The starting design is a nanobody whose three CDR loops, helped by the framework, lie across a DUF2007 domain-containing protein from Bacillota. Its binding modes and every change in binding described here come from a computational model, not from observation.

Target sequence: MNCPECDSNLYDVNHPCPKCGLDLSRSAWVVIATITPPEDAVLESLIQSFGIPVRLIHSVGSVLGLAIGPLGEVKIAVPEQYAARVRQLLAAEAEERS

Starting nanobody sequence: QVQLQESGGGLEQPGGSLRLSCATSGVTSGIFSVGWYRQAPGKQRELVATFIFYAGPFYADFVEGRFTISRDNAKNTVYLQMNGLRPEDTAVYYCHALVLDPDSTDADHYWGQGTQVTVSS

Numbering is sequential along each chain rather than by an antibody scheme. Nanobody F32 in CDR1, with I52, A55 and F58 in CDR2, covers the target helix carrying P38, E39, V42 and L43. Nanobody S33 and T50 hydrogen-bond to target E39, and framework Y37 to target T36. CDR3 reaches from the target strand at T34 and I35 to the helix carrying R87 through A91. Each candidate is made from and compared with the template, the best design so far, and all mutations are in the nanobody.

The first candidate combines S33->L in CDR1 with F53->L in CDR2, and computed binding goes down sharply. In the template, S33 hydrogen-bonds to target E39, while F53 only grazes target R97 and S98. The model finds no reliable placement for the mutant. Leucine cannot donate a side-chain hydrogen bond to a carboxylate, which makes position 33 the likelier cause, although the pair does not separate the two effects.

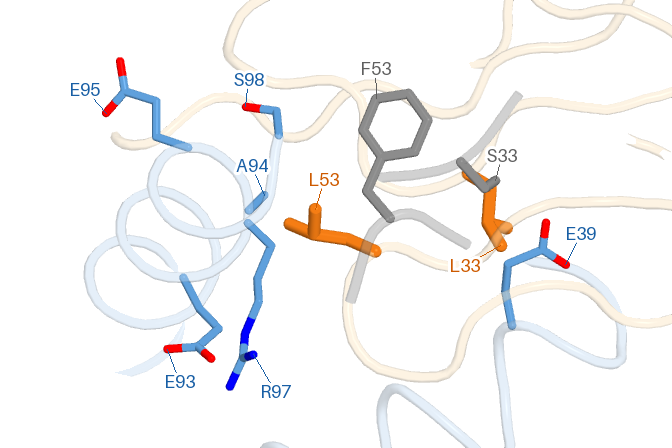
S33->L and F53->L laid onto the earlier pose near target E39, R97 and S98, with old side chains gray, new ones orange and target residues blue. Here and below, any dashes link polar atoms that lie close in one sampled model; only those that persist from model to model count as bonds in the text.

F32->Y, in CDR1, is predicted to be very harmful. The phenylalanine rests against target E39, V42 and L43, and with tyrosine the binding mode becomes uncertain. The only addition is a hydroxyl, so this largely nonpolar site may lack either the room or a hydrogen-bonding partner for it.

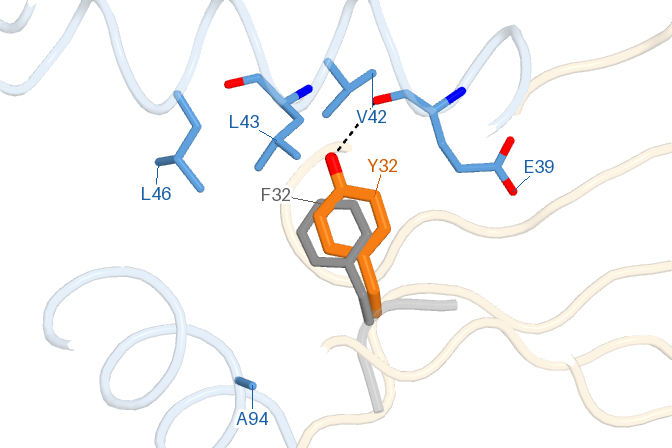
F32->Y with target E39, V42, L43 and L46.

At the same position, F32->N is computed to be unfavorable, again without a dependable binding mode. A small amide is unlikely to cover target V42 and L43 as the ring does. Both replacements add polarity, suggesting that this patch prefers a purely hydrocarbon side chain.

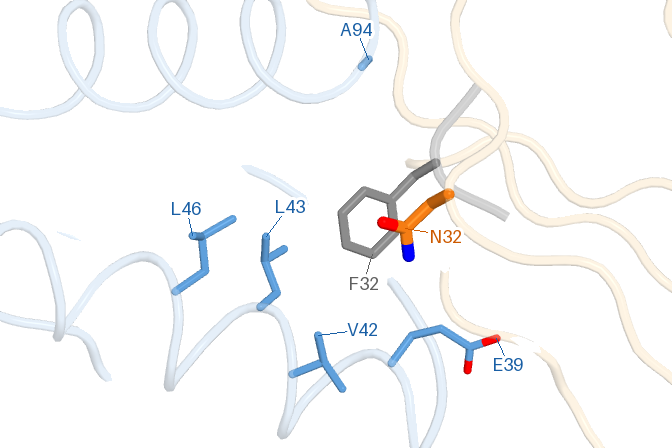
F32->N with target E39, V42, L43 and L46.

Pairing Y54->D in CDR2 with L98->K in CDR3 is predicted to be severely damaging. Template Y54 lies against target L46, E93 and R97, and template L98 against target I35 and E39. The mutant cannot be placed with confidence. Charges have opposite partners available here, but both also replace broad nonpolar surfaces and would be costly to bury, so either mutation could be responsible.

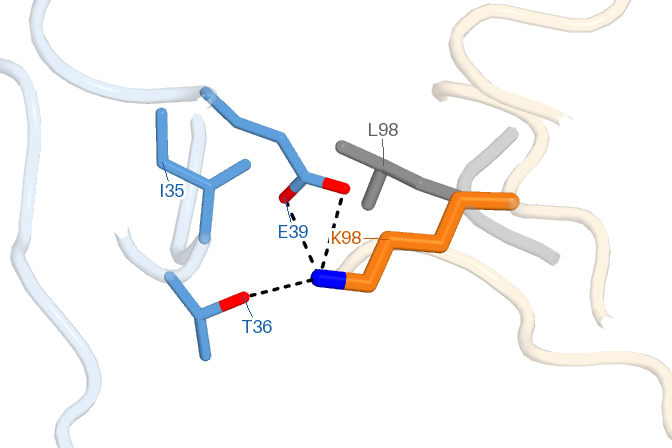
L98->K with target I35, T36 and E39.

The CDR3 mutation D106->S is predicted to be helpful. The aspartate has no steady contact with the target, and the serine makes only light contact with target I32 and R87. So little contact hardly explains the gain, though a small neutral residue may let the loop settle closer to the target strand. This candidate becomes the template.

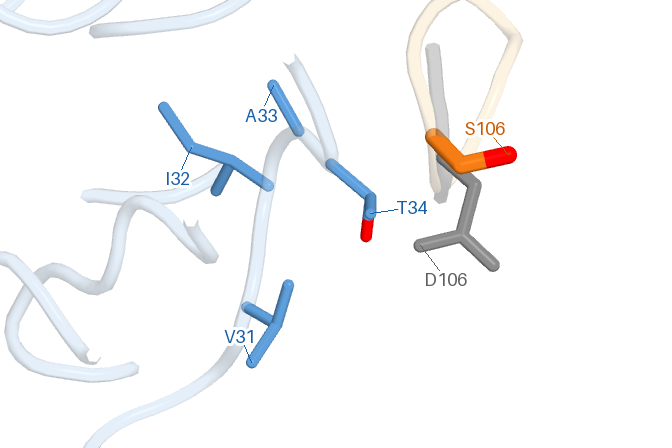
D106->S beside target V31, I32, A33 and T34.

With I31->Y in CDR1, computed binding goes down steeply. The isoleucine just brushes target A94, yet the tyrosine variant has no trustworthy placement. That faint contact does not account for the loss; I31 may instead help shape the loop that presents F32 and S33.

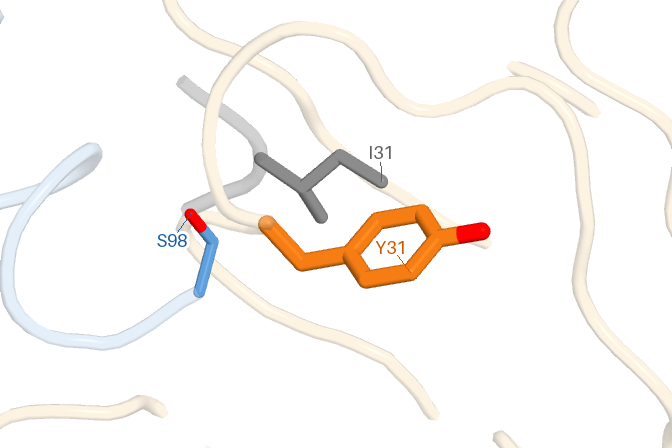
I31->Y near target S98.

L100->F, in CDR3, is computed to be favorable. In the current template the leucine contacts only target L43, whereas phenylalanine reaches A33, L43, L90 and A91. The larger ring appears to fill a nonpolar hollow where the target's strand and two helices meet.

Elsewhere, nanobody S29 gains contact with target E95, F32 extends to target L46, and S106 hydrogen-bonds to the backbone of target I32. Nanobody S33 fits less snugly against target E39 but keeps its hydrogen bond. F100 joins S106 in the template.

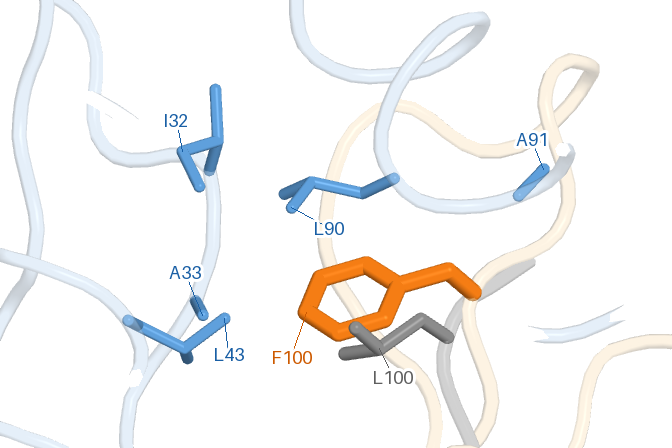
L100->F among target A33, L43, L90 and A91.

S33->H, in CDR1, is predicted to be strongly damaging. The serine's hydrogen bond to target E39 gives way to a complex the model cannot settle. Histidine can also donate a hydrogen bond, so the trouble probably lies in the size or geometry of its ring.

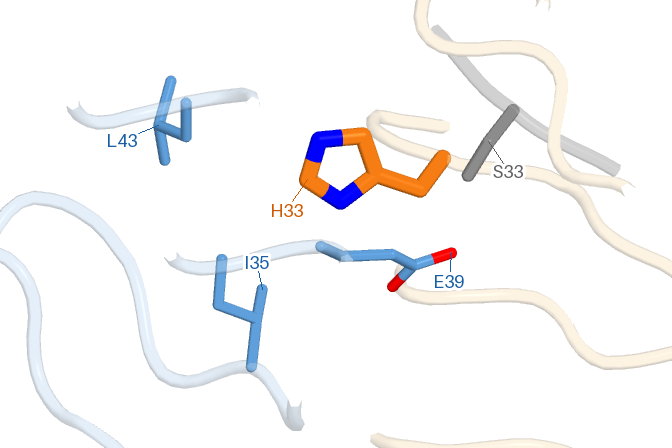
S33->H with target I35, E39 and L43.

S33->R is computed to be highly unfavorable as well. Arginine might in principle turn the serine's hydrogen bond to target E39 into a salt bridge, but no credible binding mode emerges. Leucine, histidine and arginine differ in chemistry and are all larger than serine, which points to a tight space beside the glutamate.

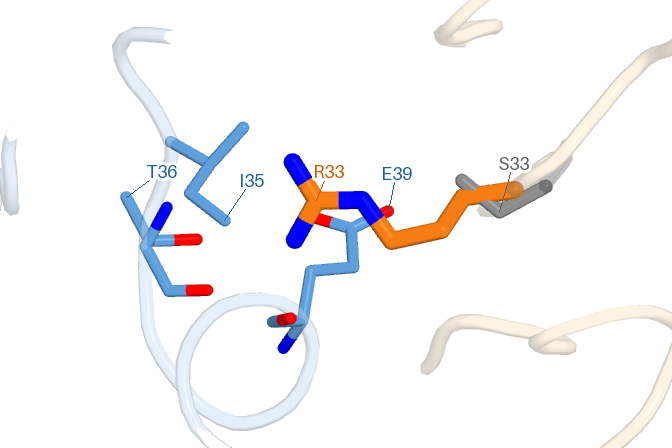
S33->R laid onto the earlier pose near target I35, T36 and E39.

Together, G30->S in CDR1 and A55->G in CDR2 are predicted to be very harmful. Template G30 skims target A94 and A55 sits against target V42, while the mutant's position is unresolved. Serine may restrict a backbone turn that needs glycine, and the new glycine both removes a methyl contact and loosens CDR2. Their shares of the loss are unknown.

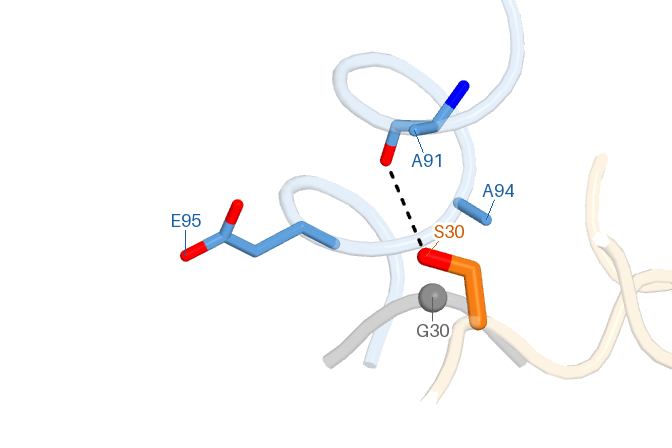
G30->S near target A91, A94 and E95.

When CDR1 takes both S29->I and I31->M, computed binding falls by a large margin. Isoleucine still touches target E95, but the backbone-to-backbone hydrogen bond that S29 makes with it disappears. Methionine grazes target A94 much as I31 does.

Nanobody F32, Y54 and L98 lose contact with target L46, V42 and E39, respectively, while framework W111 picks up target L66. These scattered changes suggest that the nanobody shifts on its site, though neither mutation can be singled out.

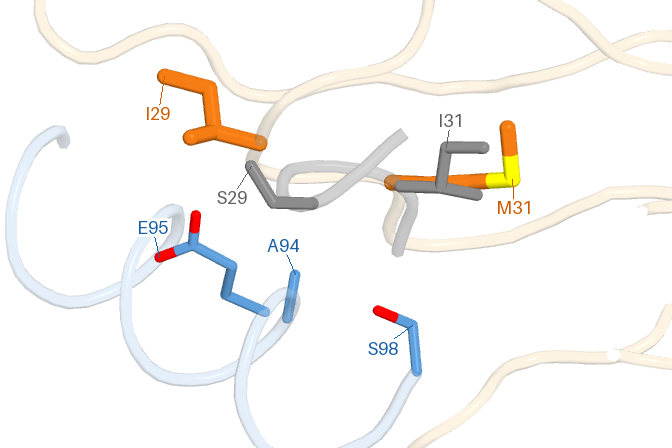
S29->I and I31->M with target A94, E95 and S98.

The CDR3 pair S104->A and S106->E is predicted to be advantageous. Nanobody position 104 hydrogen-bonds to target R87 through its backbone with either residue. At 106, serine's hydrogen bonds to the backbone of target I32 and A33 are exchanged for a glutamate that lies along V31 and I32 and hydrogen-bonds to T34.

Glutamate's extra methylene may provide a reach that the original aspartate lacks, so negative charge in itself seems acceptable here. The visible change is at 106, but the gain belongs to the pair, and both mutations enter the template.

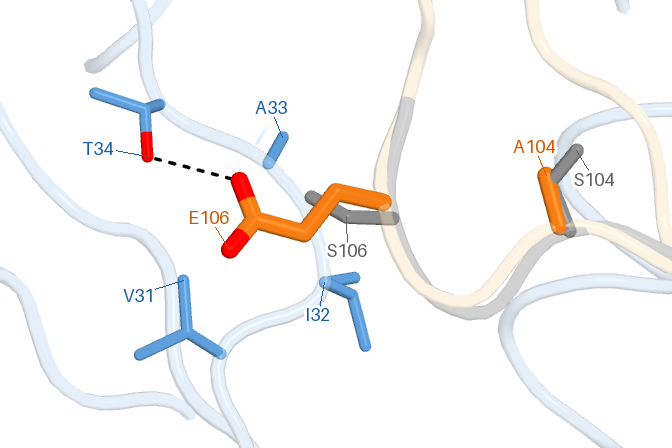
S106->E and S104->A, with target V31, I32, A33 and T34.

Combining Y54->R in CDR2 with the CDR3 reversion A104->S is computed to be unfavorable. Tyrosine now covers target V42, L46 and E93. Arginine forms a salt bridge with E93, but leaves the two hydrophobic residues and lies against the like-charged target R97. Position 104 keeps its backbone hydrogen bond to target R87.

Nanobody F53 gains contacts with target E93 and A94, and E106 bonds to the backbone of target T34. However, S29 loses its hydrogen bonds to target E95 and S98, and framework R71 its bond to target R97. The salt bridge seems not to repay these losses, although the reversion may also contribute.

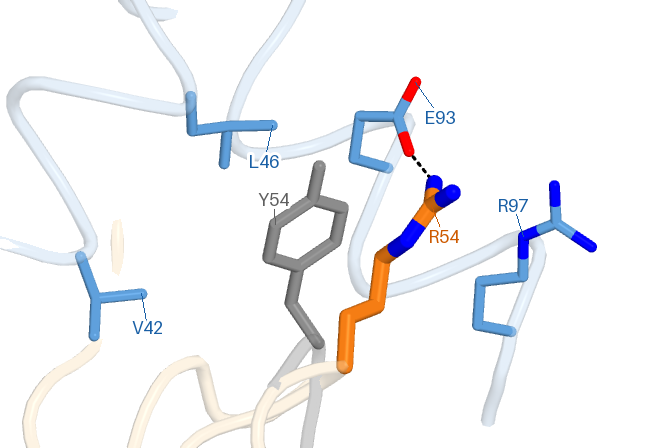
Y54->R with target V42, L46, E93 and R97.

Y54->G alone is predicted to be harmful. The ring's contacts with target V42, L46 and E93 shrink to a faint touch on R97. Nanobody S29 again loses its bonds to target E95 and S98, and F32 parts from target L46. The tyrosine thus appears both to cover nonpolar surface and to steady neighboring CDR1, a role that would also fit the results with aspartate and arginine.

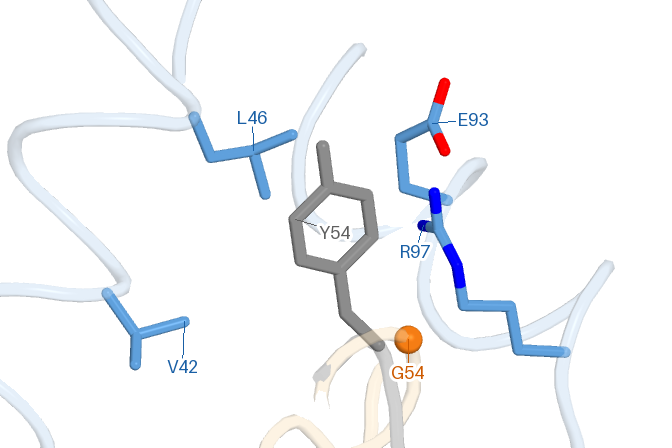
Y54->G with target V42, L46, E93 and R97.

Computed binding goes down with E106->T in CDR3. Threonine touches target I32 and bonds to the backbone of I32 and A33, much like the earlier serine, but gives up glutamate's contact with V31 and hydrogen bond to T34. Nanobody T105 also loses its backbone bond to target R87, and S29 its bonds to target E95 and S98. This single mutation supports the idea that the longer side chain suits the strand.

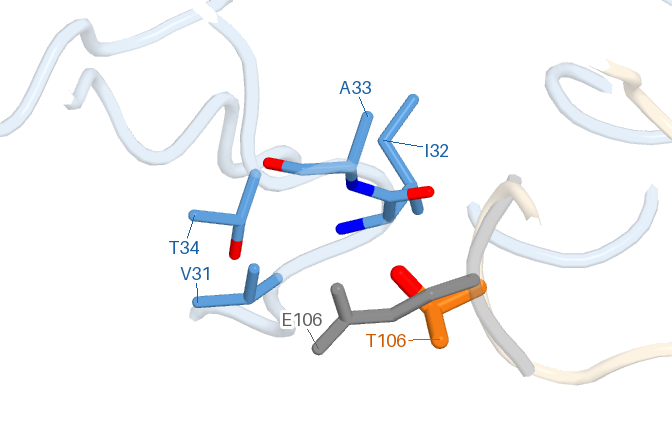
E106->T beside target V31, I32, A33 and T34.

T50->S, in CDR2, is predicted to be harmless, with no clear gain or loss. Threonine rests on target P38, whereas serine only brushes target E39, and nanobody L98 loses its contact with E39. The threonine's methyl group seems to matter little, and the template stays unchanged.

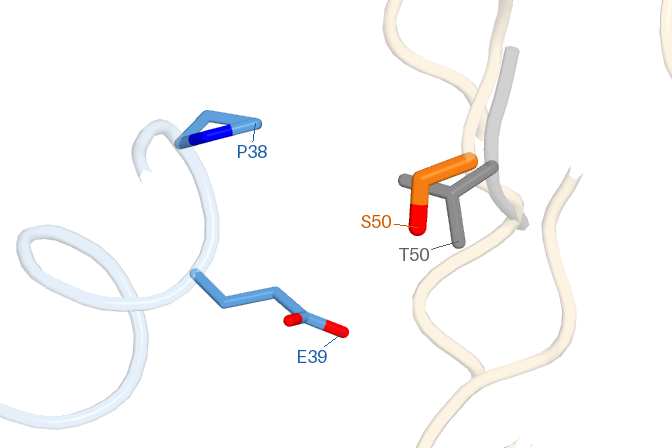
T50->S with target P38 and E39.

The best design overall carries L100->F, S104->A and D106->E, the last reached by way of serine. Its predicted binding is far better than that of the starting design, and its interface is modelled with confidence.

Final nanobody sequence: QVQLQESGGGLEQPGGSLRLSCATSGVTSGIFSVGWYRQAPGKQRELVATFIFYAGPFYADFVEGRFTISRDNAKNTVYLQMNGLRPEDTAVYYCHALVFDPDATEADHYWGQGTQVTVSS

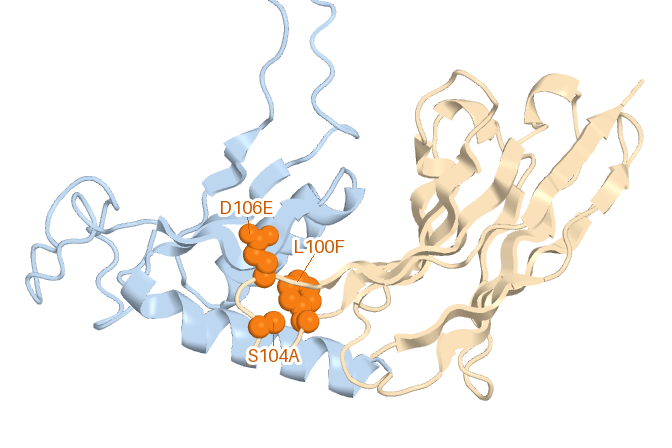
The final complex, with the target pale blue, the nanobody pale orange and side chains that differ from the start as orange spheres.

The predictions favor a binder that covers this target's nonpolar surface with well-fitted rings: F32 over target V42, L43 and L46, Y54 over V42, L46 and E93, and F100 among A33, L43, L90 and A91. Beside target E39 they favor a small hydrogen-bond donor, S33, and along the target strand a long polar residue, E106, that reaches T34. Backbone hydrogen bonds complete the modelled interface, joining CDR1 to target E95 and S98 and CDR3 to target I32 and R87. Nanobody position 50 accepts either threonine or serine.

The predictions argue against polarity at nanobody position 32, bulk at 33, loss of the ring at 54 and remodelling of CDR1 residues 29 to 31. They also give no support to placing a charge at 33, 54 or 98 simply because an opposite charge lies nearby on the target.